# Nanobody variants against 4-carboxymuconolactone decarboxylase

The target was 4-carboxymuconolactone decarboxylase from Bacillota: MTNYQQGIEVLMKLAGDKGKQAVADLHAFSPDLARLIIEFGFGEIYSRPVFDLKQRELITLSSLITQGAGEVTLGFHFNSALNIGITMEELIEIIFHCAGYAGVPCAVSAMHILKKVAEQRECI

The starting nanobody, numbered sequentially rather than by an antibody scheme: EVQLLESGGGLVQPGGSLRLSCAASGFLVNSYGMSWVRQAPGKGPEWVSGIGLVGGKKYYADSVKGRFTISRDNSKNTLYLQMNSLRAEDTAVYYCAKSNNRARRGGKFDYRGQGTLVTVSS

Computed backbone of the complex, before any changes:
């Protein structure tokens, strides 16, 4: 299986049809960035055997929260975490953990993004 | 690949009880707001009850408050509606939906199952 094929399989587990559409939209604008995300991010890094997919998402979320990542990237990974069975309570706990190790401002920013994700999943 | 399978309907006398189940596949019931919607013969869909994502807050239409209870079992990926003190007016096909639209907003219901028929009759 190619890195691209493995990357698509991971993307489908994390984000389903919405993720597939988001990558297709990005591919239409920047095929090279879309391929990098799929082949390297998901196909290579996320497909390494030591951690399972939930463990990968927890590590990714901790890194993104600490970086102060924006709503697009952090929102994607909050949604992906929920899709694969990480609970809302666990996501809130990751944010508190990051407040302790990386500071309150990044935790506040992440909490606002998580709130928006939760609202989108509750409302039509 | 999202599927919702409603069950537990049937014929029951007024004052009786039924428990409806909605088995979900393709997503986790605890990762979205969920709701029950019913459609009586010749009428449009009516939102009945919802359960929220954050904190699992439960909501009910005025017509069912105190009689119906929504719940979910995350280990079975299943949503439930316990219906007590049933009335003839509760006769409808009941659907579960992957949204917590409480009828206060003009949203669409995302239901994909065949529903389960509840008939309340003497």
């Amino acid at each position: 299986m190619t890195n691209y094929q493995q990357g698509i399989e991971v993307l489908m587990k994390l984000a389903g049809d919405k993720g597939k559409q988001a990558v297709a939209d990005l591919h239409a604008f920047s095929p090279d960035l879309a391929r990098l995300i799929i082949e390297f991010g998901f196909g290579e890094i996320y497909s390494r055997p030591v951690f399972d997919l939930k463990q990968r998402e927890l590590i990714t979320l901790s890194s993104l929260i600490t970086q102060g990542a924006g709503e697009v990237t952090l929102g994607f990974h909050f949604n992906s975490a929920l899709n694969i069975g990480i609970t809302m309570e666990e996501l809130i706990e990751i944010i508190f953990h990051c407040a302790g190790y990386a500071g309150v401002p990044c935790a506040v920013s992440a909490m606002h993004i998580l709130k928006k994700v939760a609202e989108q999943r509750e409302c039509i | 690949e999202v599927q919702l399978l409603e069950s537990g309907g049937g014929l029951v006398q007024p004052g009786g009880s039924l428990r409806l189940s909605c088995a979900a596949s393709g997503f986790l019931v605890n990762s979205y707001g969920m709701s029950w919607v019913r459609q009586a013969p010749g009428k449009g869909p009516e939102w009945v009850s919802g359960i929220g994502l954050v904190g699992g807050k439960k909501y009910y239409a005025d017509s069912v408050k105190g009689r119906f209870t929504i719940s979910r079992d995350n280990s079975k990926n299943t949503l439930y509606l316990q219906m007590n003190s049933l009335r003839a007016e509760d006769t409808a096909v009941y659907y579960c939906a992957k949204s917590n639209n409480r009828a206060r907003r003009g949203g669409k219901f995302d239901y994909r199952g065949q529903g389960t028929l509840v008939t309340v009759s003497s």

All structures and binding outcomes here were predicted, not measured.

1. The first mutant changed the binder's Gly33 to Asn, and predicted binding was far worse than for the starting design, which served as the template. Gly33, in the CDR1 loop, made a backbone-to-backbone hydrogen bond with the target's Arg121. With Asn there, no reliable pose emerged. Glycine lets backbones approach closely, so a side chain may have been hard to accommodate.

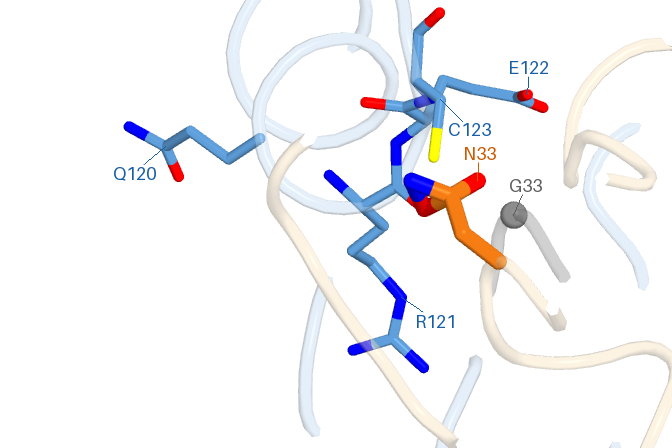
Gly33 to Asn, with the old residue in gray, the new one in orange and target residues Gln120, Arg121, Glu122 and Cys123 in blue. Dashes in these pictures mark polar contacts in a single prediction; some don't hold up in repeat predictions, and the text doesn't count them.

2. For the binder carrying Gly33 to His, modelled association was strongly disfavored relative to the template. The complex could not be placed with confidence, leaving the fate of the Arg121 bond unknown. Histidine's ring may have needed more room than the site offered.

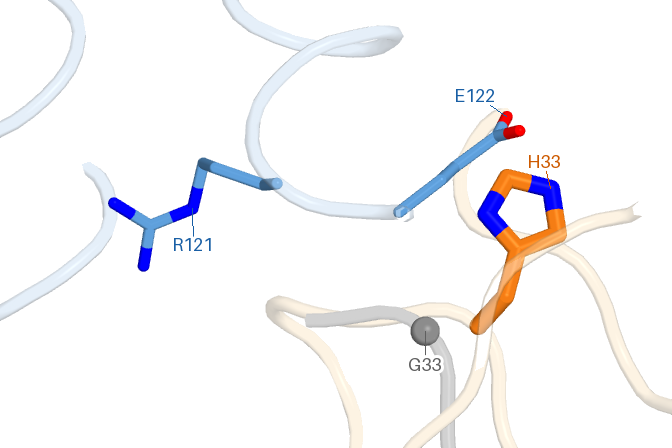
Gly33 to His beside the target's Arg121 and Glu122.

3. The Gly33 to Trp swap was predicted to be highly detrimental. It put the largest side chain where the binder's backbone met the target's Arg121, and again no dependable pose resulted. Crowding was a plausible cause.

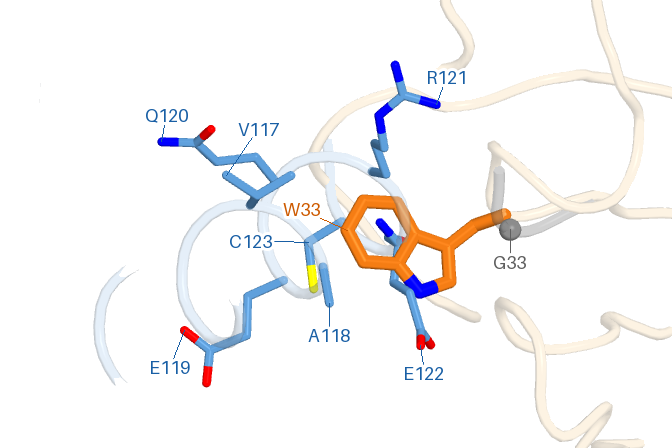
Gly33 to Trp laid onto the template's pose, with target residues Val117 through Cys123.

4. With Leu53 to Asp and Ser99 to Met, affinity was expected to fall sharply. In the template, Leu53 of CDR2 rested against the target's Met88, Ala118, Arg121 and Glu122, while Ser99 of CDR3 only grazed Glu122 and Ile124. The mutant had no trustworthy pose. Aspartate seemed ill suited to a partly greasy patch beside a glutamate, but either swap could have been responsible.

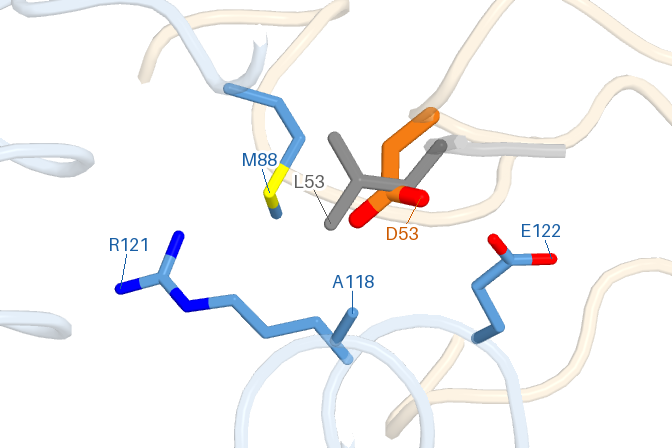
Leu53 to Asp laid onto the template's pose, among target residues Met88, Ala118, Arg121 and Glu122.

5. Next came Asn101 to Pro, and predicted binding improved. Asn101, in CDR3, had no consistent contact with the target, and proline merely brushed the target's Glu119 and Glu122. Such light contacts hardly explained the gain. Proline restricts the backbone and may have steadied neighboring Asn100, which hydrogen-bonded to the Glu122 backbone in the starting design. This mutant became the template.

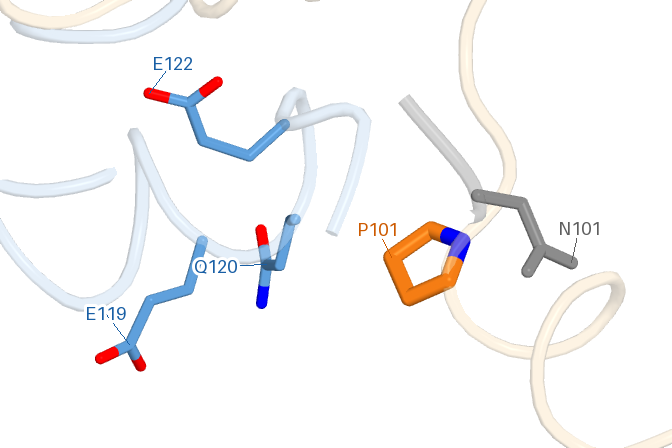
Asn101 to Pro near target residues Glu119, Gln120 and Glu122, with the earlier binder laid onto the mutant's pose.

6. For the binder carrying Val54 to Ile and Ser99 to Gly, computed association was on par with the template. In CDR2, Ile54 kept valine's backbone hydrogen bond to the target's Glu122 and added contact with Ala118, while Gly99 gave up serine's packing against Cys123. Elsewhere, the target's Ile124 gained the binder's Tyr32 and Lys98 as partners but lost Tyr59, and the binder's Ala103 met Glu122. Gains and losses may have cancelled, and neither swap was kept.

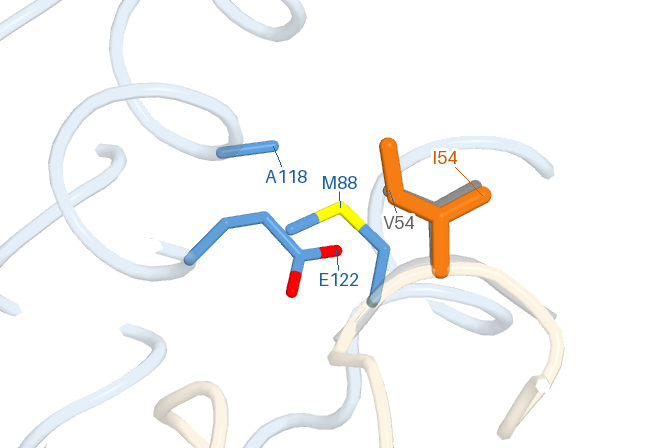
Val54 to Ile with the target's Met88, Ala118 and Glu122.

7. The computed verdict on Gly33 to Met was detrimental. Met33 preserved the backbone bond to the target's Arg121 and added packing against Glu122, but the binder shifted its pose. The flexible side chain apparently found room only at a cost to the overall fit.

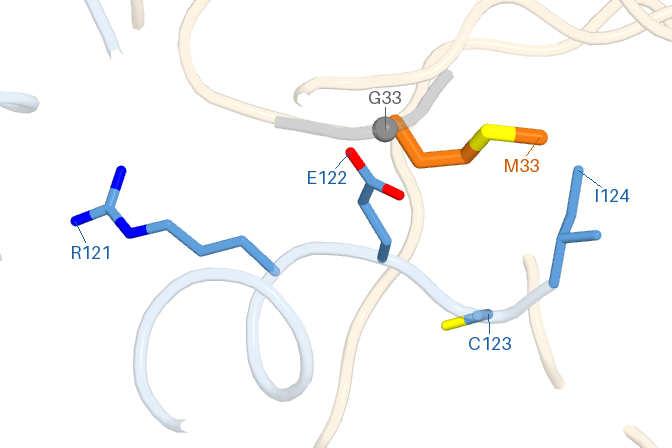
Gly33 to Met alongside target residues Arg121, Glu122, Cys123 and Ile124.

8. With Gly33 to Lys, affinity was predicted to drop steeply. Lysine also kept the bond to the target's Arg121 and lay against Glu122, while the binder's Tyr59 lost contact with Ile124. These contacts did not explain the size of the drop, but even a positive charge beside the glutamate was no substitute for glycine.

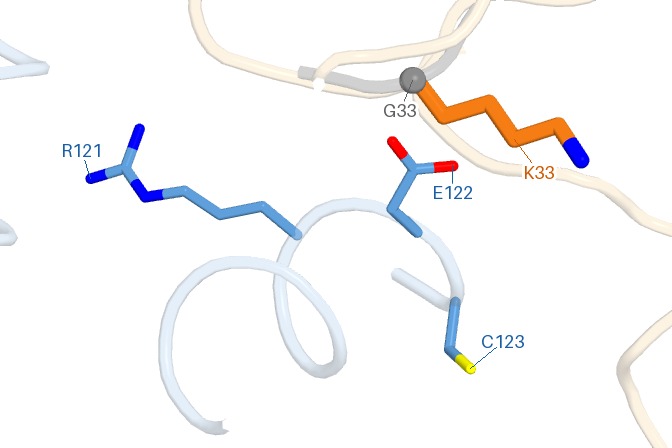
Gly33 to Lys next to the target's Arg121, Glu122 and Cys123.

9. This mutant paired Gly50 to Tyr with Leu53 to Phe, and modelled binding worsened greatly. In CDR2, Gly50 had only skimmed the target's Cys123, whereas Tyr50 hydrogen-bonded to Glu122. Phe53 retained leucine's contacts and also reached the target's Leu82, while the binder's Tyr59 let go of Ile124. The added contacts did not account for the result, though either ring may have strained the fit.

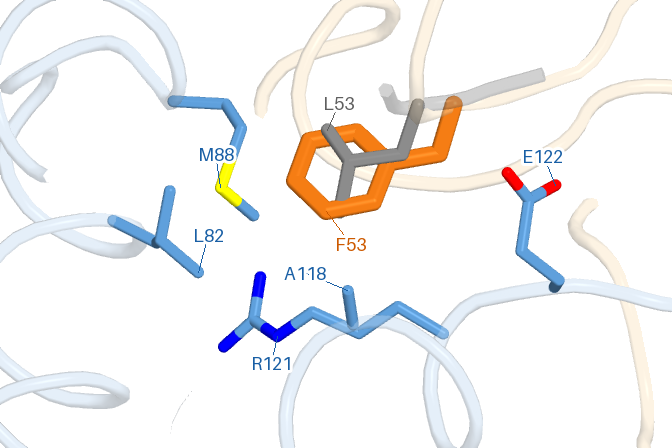
Leu53 to Phe among target residues Leu82, Met88, Ala118, Arg121 and Glu122.

10. For the binder carrying Tyr32 to Asp and Gly33 to Asp, predicted association was heavily disfavored. Both original residues engaged the target's Arg121, Tyr32 by packing and Gly33 through its backbone. Acids might look like natural partners for arginine, yet no convincing pose formed. Losing the ring, the glycine or both probably outweighed any charge attraction.

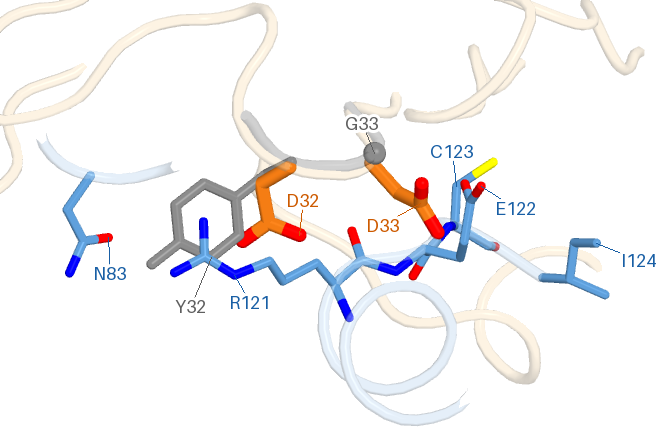
Tyr32 to Asp and Gly33 to Asp laid onto the template's pose, with target residues Asn83 and Arg121 through Ile124.

11. Tyr59 to Met together with Arg104 to Tyr was computed to be very damaging. Tyr59 in CDR2 had leaned on the target's Cys123 and Ile124, and Arg104 in CDR3 on Ile124. Neither replacement held a steady contact. This may have left the end of the target chain poorly supported, although the two effects could not be separated.

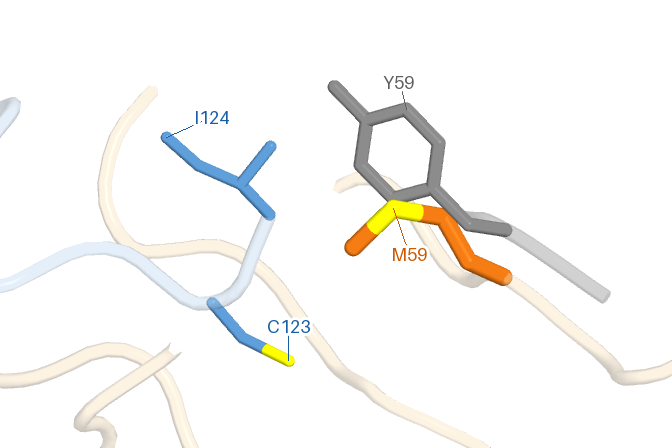
Tyr59 to Met with the target's Cys123 and Ile124.

12. With Ser31 to Phe and Gly50 to Leu, expected affinity fell a long way. Ser31 in CDR1 had sat against the target's Leu82 and made a backbone hydrogen bond to Arg121, while Gly50 lightly touched Cys123. The mutant could not be positioned reliably. Both swaps added bulk, so either could have obstructed the approach.

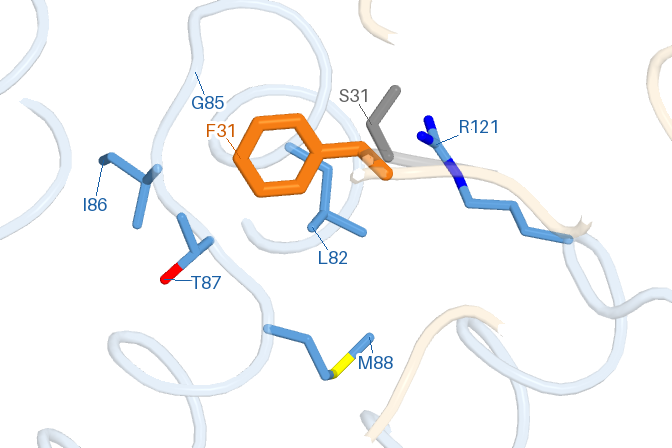
Ser31 to Phe laid onto the template's pose, near target residues Leu82, Gly85 through Met88, and Arg121.

13. Here the swaps were Leu53 to Tyr and Tyr59 to Phe, and predicted binding became much worse. One put a polar aromatic ring against the target's Met88 and Ala118, and the other removed a hydroxyl from a residue contacting Cys123 and Ile124. No credible pose emerged, and this pair alone could not show which swap mattered.

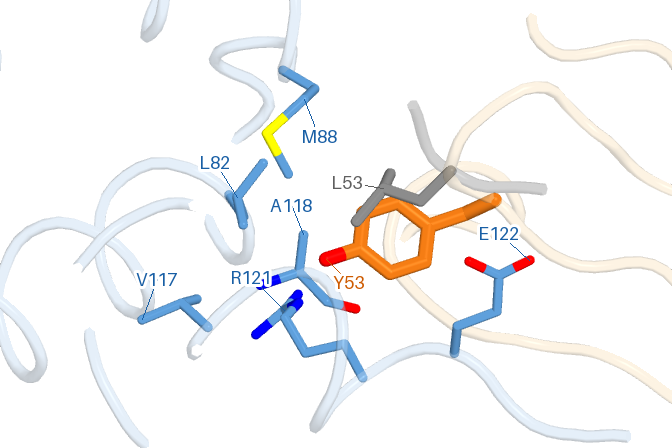
Leu53 to Tyr in the double mutant, with target residues including Leu82, Met88, Ala118 and Arg121.

14. For the binder carrying only Leu53 to Tyr, modelled association was strongly disfavored relative to the template. The pose was again uncertain, so this swap sufficed without any change at Tyr59. Leucine's branched hydrocarbon probably suited the patch around the target's Met88 and Ala118 better than a longer, rigid ring tipped with a hydroxyl.

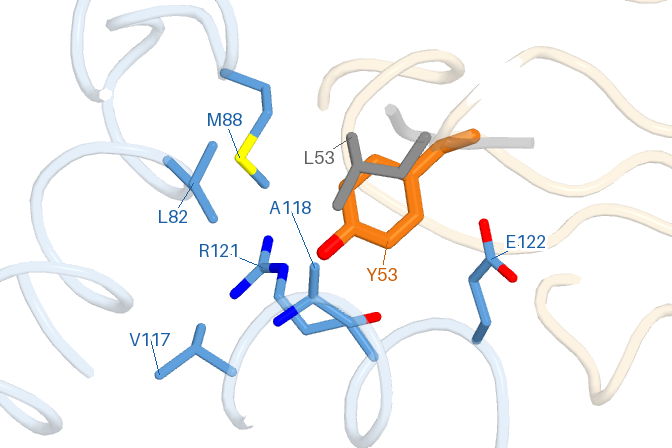
Leu53 to Tyr alone, with target residues Leu82, Met88, Val117, Ala118, Arg121 and Glu122.

15. The prediction for Tyr32 to Gln was a severe loss of binding. Glutamine still lay against the target's Arg121, as tyrosine had, so the contacts offered no direct explanation. An aromatic face can interact favorably with arginine's flat, charged group, and a flexible amide may have been a poor replacement.

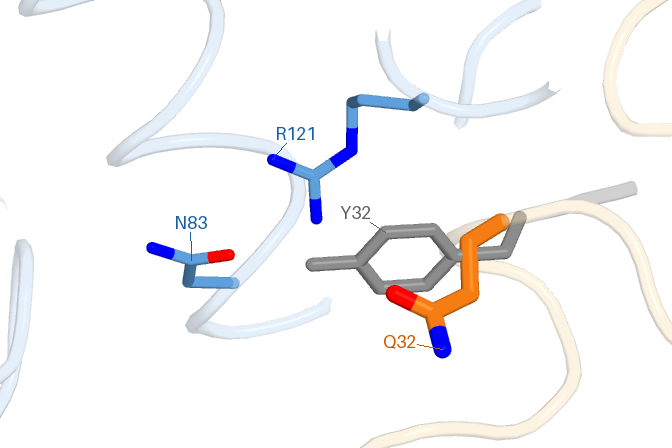
Tyr32 to Gln beside the target's Asn83 and Arg121.

16. With Gly52 to Tyr and Ser99 to Gly, affinity was predicted to increase, and this mutant became the template. Gly52 in CDR2 had scarcely reached the target's Glu122 and Cys123, whereas Tyr52 packed against Glu122. Gly99 traded packing on Cys123 for light contacts nearby. The binder also gained hydrogen bonds from Ser31 to Arg121 and from the Gly33 backbone to Glu122. Its Tyr32 replaced Tyr59 against Ile124, and Leu53 stopped packing on Glu122. Gly99 had brought no net gain alongside Ile54, which hinted at a role for Tyr52, but neither swap was tested alone.

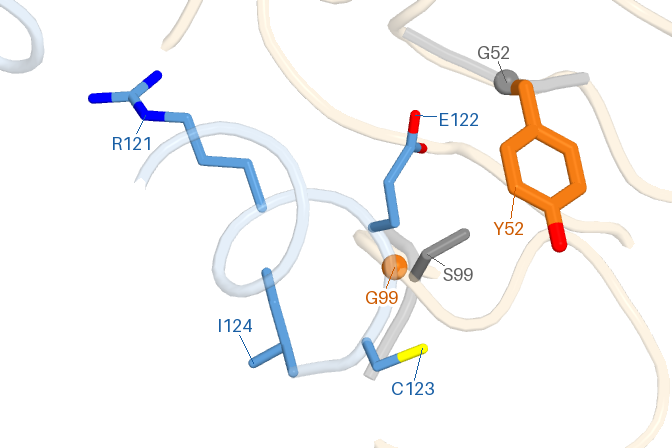
Gly52 to Tyr and Ser99 to Gly with target residues Arg121, Glu122, Cys123 and Ile124.

The best design overall combined Gly52 to Tyr, Ser99 to Gly and Asn101 to Pro. Its predicted binding was far better than the starting design's, and its interface was modelled with moderate confidence.

Its sequence was: EVQLLESGGGLVQPGGSLRLSCAASGFLVNSYGMSWVRQAPGKGPEWVSGIYLVGGKKYYADSVKGRFTISRDNSKNTLYLQMNSLRAEDTAVYYCAKGNPRARRGGKFDYRGQGTLVTVSS

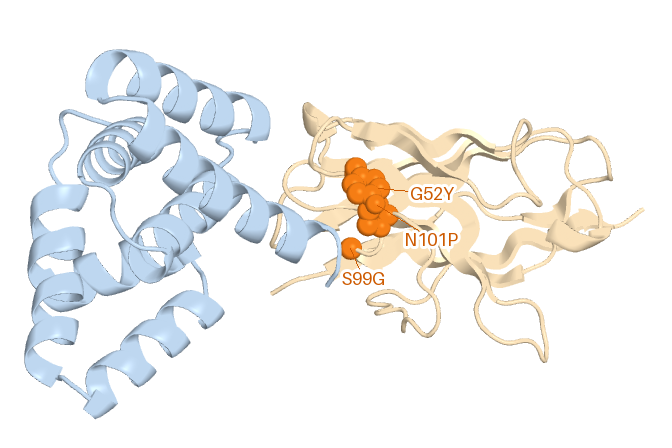
The whole final complex, with the target in pale blue, the binder in pale orange and the side chains that differ from the start as orange spheres.

Against this target, the predictions favored a binder that held Arg121 and Glu122 through backbone hydrogen bonds from Ser31, Gly33, Leu53, Val54 and Asn100. Around that core, they preferred glycine at binder position 33, aromatic Tyr32 against the target's Arg121 and Ile124, and aliphatic Leu53 against Met88 and Ala118. They also favored proline at 101 and the pairing of Tyr52 with Gly99, with Pro101 and Tyr52 both resting on Glu122. Binder position 54 appeared to accept valine or isoleucine.

The predictions argued against every replacement tried at Gly33, tyrosine at 53 and glutamine at 32. Less certainly, because the swaps came in pairs, they disfavored aspartate at 32 or 53, phenylalanine at 53, bulk at 31 or 50, and replacing Tyr59 and Arg104 together. Extra contacts alone were no guarantee of better predicted binding.